Client: The target is a DUF192 domain-containing protein from a candidate division Zixibacteria bacterium, possibly just one domain of it: MSEKDKLENNTDEPALLAVNVSKEKTVLAQRVEWAGTSAGRRHGLLGRSELDPEEGMYLAPCQWIHTFWMKFPIDVLFLAKNGRVMAIHHSLRPFRLSRPVLRAQGVLELAAGRARATNTEIGDIVEFWEERVR

The starting nanobody is: EVQLQASGGGLVQPGGSLRLSCAASGITVSDYPMSWYRQAPGKQREVVATISINGNTRYQDSVEGRFTISRDMAKNTVYLQMNSLKPEDTAVYFCNALNVFPGYYNYWGQGTQVTVSS

This is the structural model for those sequences.
């Protein structure tokens, strides 16, 4: 029987882990916020003075970004649909415009320095996990 | 228009096995992380098993080694093979597809009851 009254999800769903499965399942961020609209992306980072090391933001679809109106640097990972890291910008400063990554499905934004701290490299696979399963 | 139809539940004795099926329409099961959740009476819904787009499987600690999640691309169907069933596995089981574009939300199937009792 089809589900016509499926359970609705909203923007308040618990955040997911971002995990680098190519690096012994190293956690890149413990709370990843999903931003599927330009307003959601702007609202999530506007007004902040920093991003906690445990926080991340995933923007999809997204093949390029800019950091205008940002107040702090961030690490930026361009991910393919299967989570393959296609490009990394370490500590991307405010007022910058990235080059497009045409095959990227989305962009994972992390606290500056996080990619290096986790030894994350181009070609690694990043997955988003519900915390309660391993 | 996305529909997930879960089936295969039933009554089984401890130590028994069941296979749950989740037939999908409106999406292709390989394009989304697919999960099985369960909810026992008076308890919160909990994730039991997940298969990623890349085919990586993950399990809740209490079921690892006993349950196996898989998918059949030709049938556009996700399975949960449940072996060595215990009374604490008694719950309504739901299948789930995680859609991250645009926005963040889940597609849920209707539940199928699994009861493990002597």
């Amino acid at each position: 029987m089809s589900e016509k009254d499926k359970l609705e999800n909203n923007t308040d769903e618990p955040a997911l882990l971002a995990v680098n499965v190519s690096k012994e399942k190293t956690v890149l961020a413990q709370r990843v916020e999903w931003a599927g609209t330009s307003a959601g992306r702007r609202h999530g980072l506007l007004g902040r003075s920093e991003l906690d090391p445990e926080e991340g933001m995933y923007l999809a679809p997204c093949q390029w970004i800019h950091t205008f109106w940002m107040k702090f640097p961030i690490d930026v990972l361009f991910l393919a649909k299967n989570g393959r890291v296609m490009a990394i910008h370490h500590s991307l400063r405010p007022f910058r415009l990235s080059r497009p990554v045409l095959r990227a499905q989305g962009v994972l934004e992390l606290a500056a320095g996080r990619a290096r701290a986790t030894n994350t490299e181009i070609g690694d696979i990043v997955e988003f996990w519900e915390e309660r399963v391993r | 228009e996305v529909q997930l139809q879960a089936s295969g539940g039933g009554l089984v004795q401890p130590g028994g096995s069941l296979r749950l099926s989740c037939a999908a329409s409106g999406i292709t099961v390989s394009d989304y992380p697919m999960s099985w959740y369960r909810q026992a009476p008076g308890k919160q819904r909990e994730v039991v098993a997940t298969i990623s787009i890349n085919g990586n499987t993950r399990y809740q600690d209490s079921v690892e080694g006993r349950f196996t999640i898989s998918r059949d691309m030709a049938k556009n169907t996700v399975y949960l093979q449940m072996n060595s069933l215990k009374p604490e596995d008694t719950a309504v089981y739901f299948c789930n597809a995680l859609n991250v574009f645009p926005g963040y939300y889940n597609y849920w199937g209707q539940g199928t009851q699994v009861t493990v009792s002597s």

Where is the site?

Consultant: It spans target strands carrying Trp34, Tyr58, Gln105 and Glu127 to Trp129, and loops including Glu13 to Leu16, Lys81, Asn82 and Glu130 to Arg134. Numbering is sequential along each chain, not an antibody scheme. All structures and outcomes here are a model's predictions, plausible but unverified by experiment.

Client: What do the binder mutations R58Y, F101L and Y104F do?

Consultant: The starting design has no reliable pose, so the old residues have no assignable contacts. This mutant ranks lower. It cannot be placed either, leaving the drop unexplained.

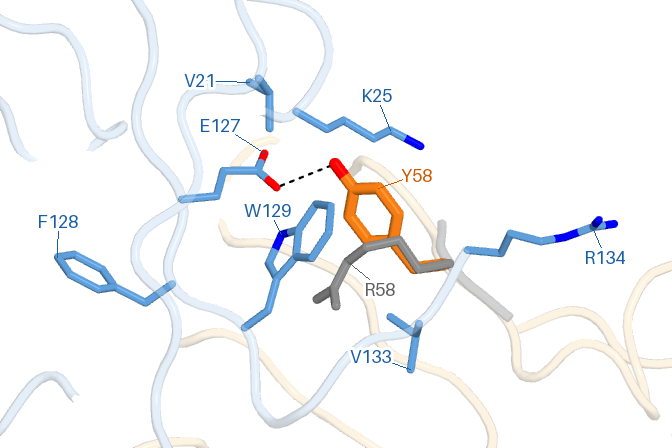
R58Y near target Trp129 and Arg134, with the old side chain gray, the new orange and target residues blue. The close-ups each come from a single predicted structure, whose polar contacts are dashed; the text counts only contacts that most of the models share.

Client: And R58I, F101M and N106K?

Consultant: Against the same unplaced start, they are predicted to be neutral. Ile58 meets target Trp129, Met101 grazes target Gln105 and Lys106 forms a salt bridge with target Glu130, but the start remains the running best.

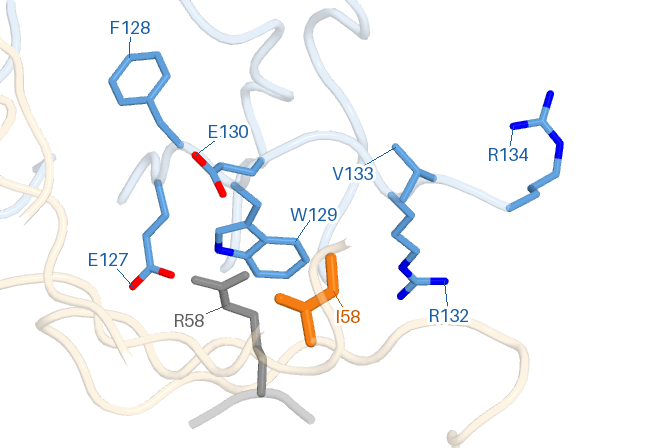
R58I near target Trp129 and Val133.

Client: What about R58A in CDR2 with P102T in CDR3?

Consultant: Again there are no earlier contacts to compare. Predicted affinity increases greatly, making this the running best. Ala58 rests against target Val133 and Arg134, while Thr102 brushes target Ala60 and Pro61. Removing a long cation beside Arg134 may allow a closer approach, though losing proline could also matter.

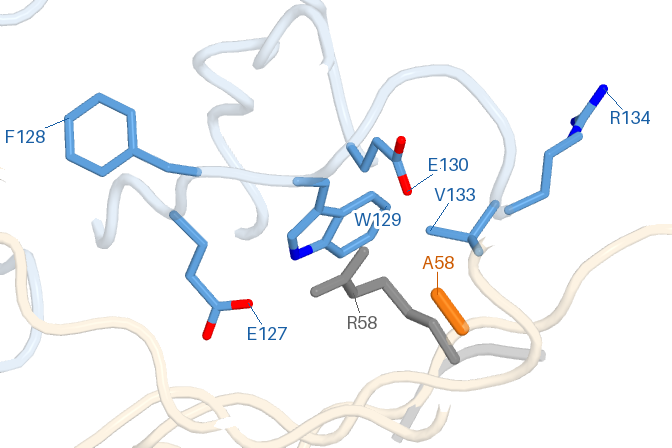
R58A near target Val133 and Arg134.

Client: How do Y104I and Y105A fare on that background?

Consultant: In CDR3, Tyr104 lies against target Leu16 and Trp34, and Tyr105 against target Leu7. The mutant is predicted to bind more weakly. The pose moves, Ile104 keeps only Trp34 and Ala105 has no lasting contact. Smaller side chains probably cover this hydrophobic surface less well.

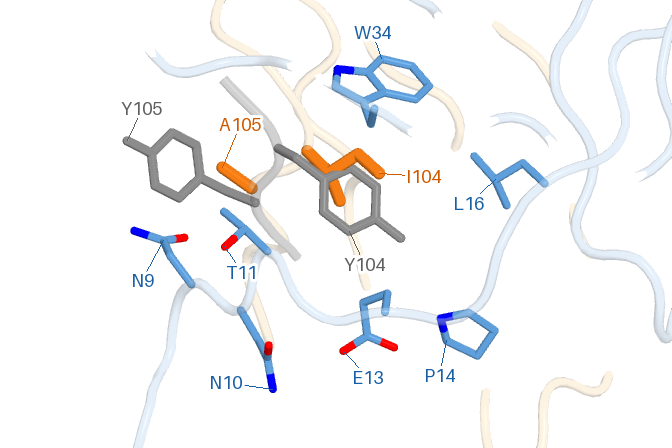
Y104I and Y105A near target Leu16 and Trp34.

Client: What happens with Y59W, L98K and V100F?

Consultant: Tyr59 makes a backbone hydrogen bond with target Arg134, Leu98 grazes target Leu16, and Val100 contacts target Trp34. The mutations are predicted to be beneficial and are carried forward. Trp59 keeps the backbone bond, Lys98 reaches target Leu7 and Glu130, and Phe100 spreads across target Leu7, Leu16, Trp34 and Phe128. Binder Ser35 also gains a hydrogen bond to Glu130. An aromatic ring on a hydrophobic patch and a cation beside an acid both plausibly help.

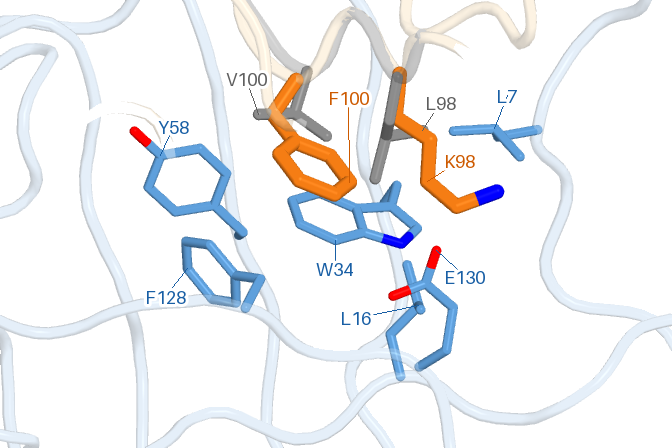
V100F and L98K near target Leu16, Trp34, Phe128 and Glu130.

Client: And G103A with N106G?

Consultant: Gly103 skims target Lys6, while Asn106 hydrogen-bonds to target Asp5 and Glu13 and touches Leu7. This mutant ranks lower than the running best. Ala103 reaches target Trp34, but Gly106 holds nothing steadily, and the shifted binder loses its bonds to target Glu130 and Gln105. Removing the side chain at 106 may cost CDR3 an anchor.

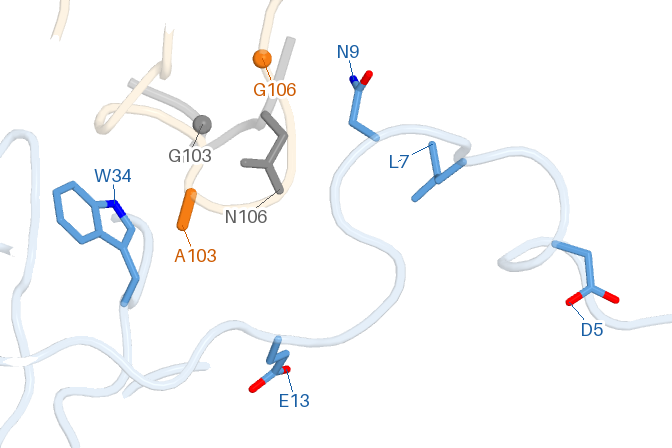
N106G and G103A near target Asp5, Glu13 and Trp34.

Client: What do K98M and Y104I do?

Consultant: Lys98 contacts target Leu7 and Glu130; Tyr104 lies on target Leu7 and Trp34, with a backbone bond to Leu7. Predicted affinity decreases sharply. In an altered pose, Met98 touches target Leu16 instead and Ile104 retains only Trp34. Losing the charge, the ring or both could be responsible.

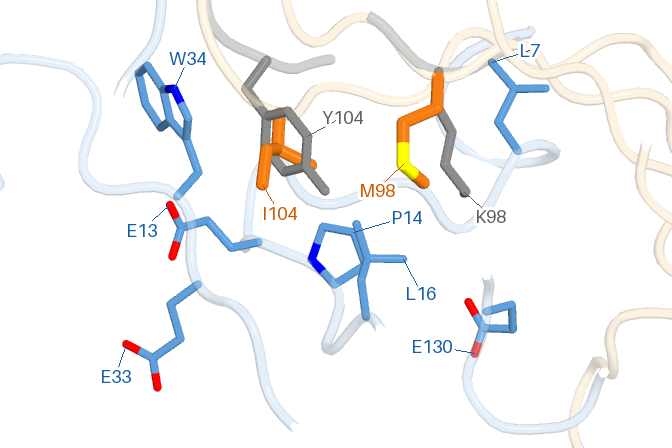
Y104I and K98M near target Leu7, Trp34 and Glu130.

Client: How about D31F, S52L and N56Y?

Consultant: Asp31 in CDR1 just reaches target Lys81, and Ser52 and Asn56 in CDR2 both hydrogen-bond to target Glu127. The mutations are predicted to impair binding severely. No dependable pose remains, so it is only an inference that bulky replacements crowd Glu127.

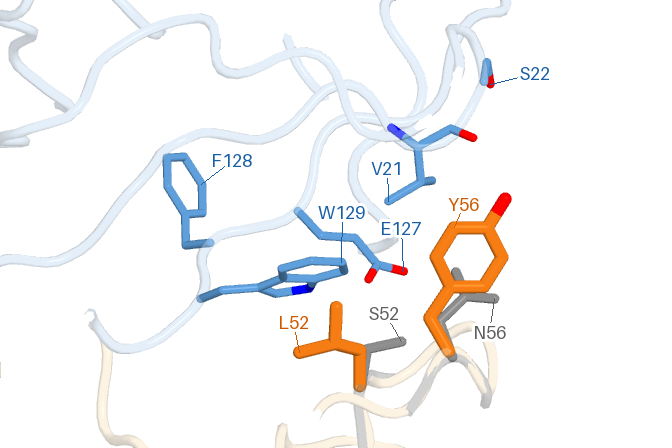
S52L and N56Y, laid onto the earlier pose, near target Val21 and Glu127.

Client: And T50H, Y104Q and Y107W?

Consultant: Thr50 lightly touches target Glu130 and Val133, Tyr104 covers target Leu7 and Trp34, and Tyr107 contacts target Lys4. The set is predicted to be deleterious. His50 gains packing on target Trp129 and Glu130, but the binder moves, Gln104 hardly reaches Trp34 and Trp107 finds no stable partner. Glutamine may be a poor substitute for a ring here.

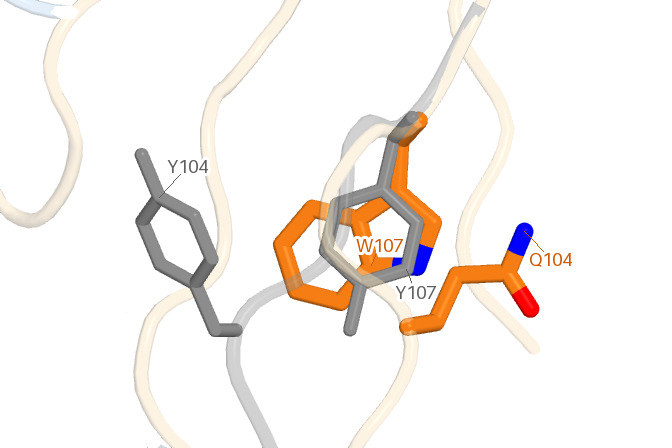
Y104Q and Y107W, with the old binder laid onto the new pose and no target residue close enough to draw.

Client: What about F101L with Y104A?

Consultant: Phe101 packs against target Lys81 and Gln105, its backbone bonding to the latter; Tyr104 sits on target Leu7 and Trp34. The pair is predicted to bind more weakly. Leu101 contacts target Tyr58 instead, and Ala104 only grazes Leu7. Both rings probably supply packing that smaller groups cannot.

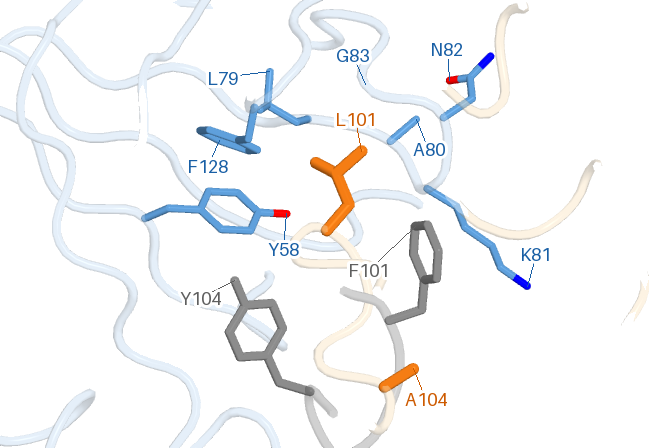
F101L and Y104A, with the old binder laid onto the new pose, near target Tyr58 and Lys81.

Client: And T50S, S52A and Y104H?

Consultant: Thr50 skims target Glu130 and Val133, Ser52 bonds to target Glu127, and Tyr104 rests on target Leu7 and Trp34. This mutant ranks far lower. It has no trustworthy pose, so contacts cannot say which mutation is responsible.

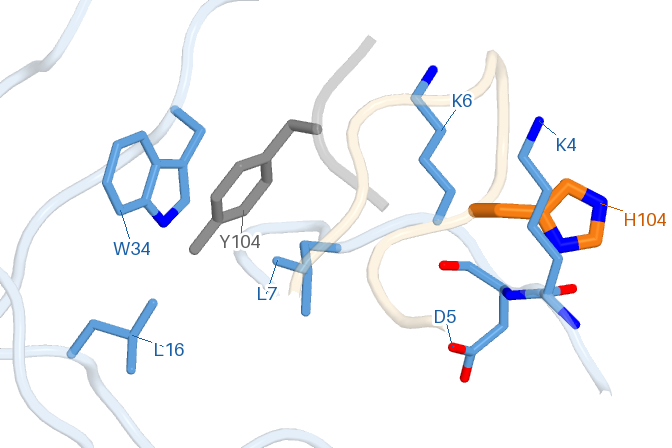
Y104H, laid onto the earlier pose, near target Leu7 and Trp34.

Client: What comes of N96S, K98W and Y107D?

Consultant: Asn96 grazes target Glu130, Lys98 contacts it and target Leu7, and Tyr107 meets target Lys4. There is a large decrease in predicted affinity. Trp98 packs against target Pro14, Leu16 and Glu130, but the pose changes, Ser96 loses contact, Asp107 scarcely touches Lys4 and binder Ser35 loses its bond to Glu130. As with methionine, extra hydrophobic contact at 98 may not make up for the charge.

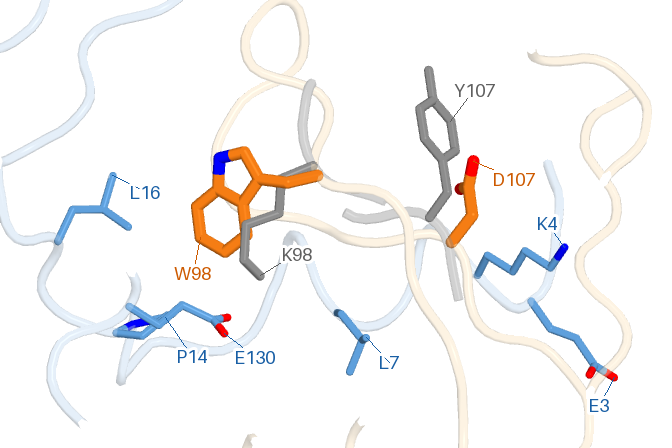
K98W and Y107D near target Lys4, Leu16 and Glu130.

Client: And N56F, Y104N and Y107F?

Consultant: Asn56 hydrogen-bonds to target Glu127, Tyr104 covers target Leu7 and Trp34, and Tyr107 touches target Lys4. The mutant is predicted to bind much more weakly. With the binder displaced, Phe56 meets target Val21 and Glu127 without that bond, Asn104 only brushes target Asn10 and Trp34, and Phe107 disengages. Both polar and aromatic contacts seem to suffer.

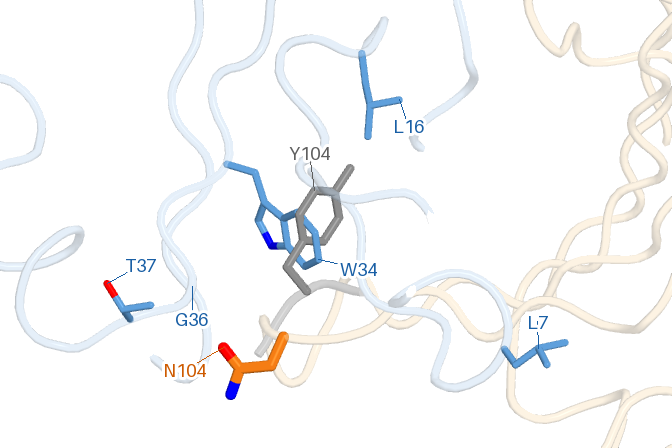
Y104N near target Leu7, Leu16 and Trp34.

Client: What about S52G with N106F?

Consultant: Ser52 hydrogen-bonds to target Glu127, and Asn106 to target Asp5 and Glu13. The pair is predicted to improve binding and becomes the running best. Gly52 just touches Glu127, while in a shifted pose Phe106 packs on target Glu13, Pro14 and Leu16, its backbone bonding to Glu13. Binder Tyr104 gains a hydrogen bond to the Pro14 backbone and binder Trp108 one to Glu13, as contacts with target Lys4 disappear. The new ring may seat CDR3 on this loop, though glycine's share cannot be separated.

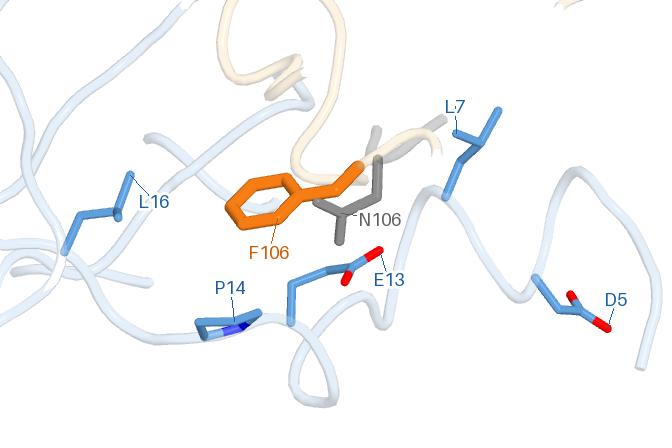
N106F near target Glu13, Pro14 and Leu16.

Client: And T57W with F101L?

Consultant: Thr57 grazes target Lys25, and Phe101 engages target Lys81 and Gln105. Predicted affinity falls steeply. No credible pose survives to explain it, although every mutant containing Leu101 ranks lower.

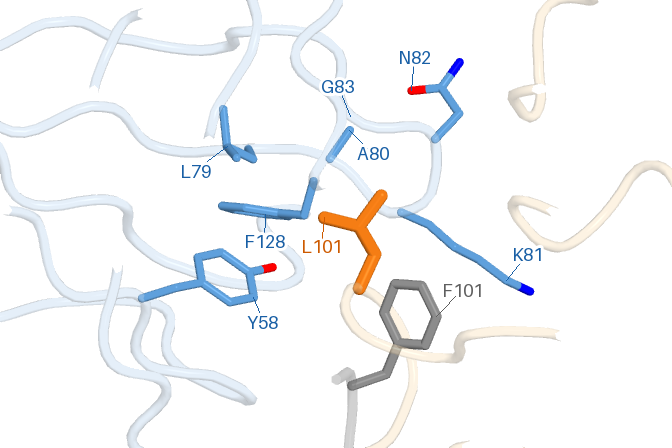
F101L near target Tyr58 and Lys81.

Client: Which design is best overall?

Consultant: The one carrying S52G, R58A, Y59W, L98K, V100F, P102T and N106F. It ranks far higher than the start, with a confidently predicted interface.

Its sequence is: EVQLQASGGGLVQPGGSLRLSCAASGITVSDYPMSWYRQAPGKQREVVATIGINGNTAWQDSVEGRFTISRDMAKNTVYLQMNSLKPEDTAVYFCNAKNFFTGYYFYWGQGTQVTVSS

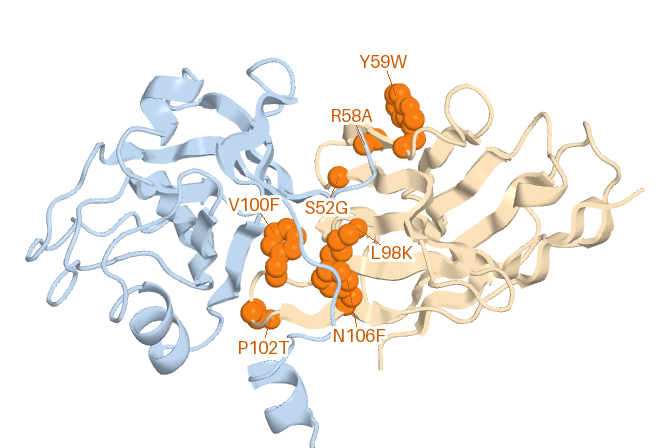
The final complex, with the target pale blue, the binder pale orange and side chains that differ from the start as orange spheres.

Client: So what does this target want from a binder?

Consultant: The predictions favor an aromatic CDR3: Phe100, Tyr104 and Phe106 over the target patch of Pro14, Leu16, Trp34 and Phe128, and Phe101 against target Lys81 and Gln105. They favor polar partners for the target's charges: Lys98, Ser35 and Tyr37 for Glu130, Asn54 and Asn56 for Glu127, and Asp61 and Glu64 for Arg134. Small residues suit binder positions 52 and 58, with the backbone of 59 bonding to target Arg134.

They disfavor replacing binder Tyr104, leucine at 101, uncharged residues at 98, and bulk at 52 or 56. Because every mutant combines mutations, these preferences are inferred from patterns, with no single position tested alone.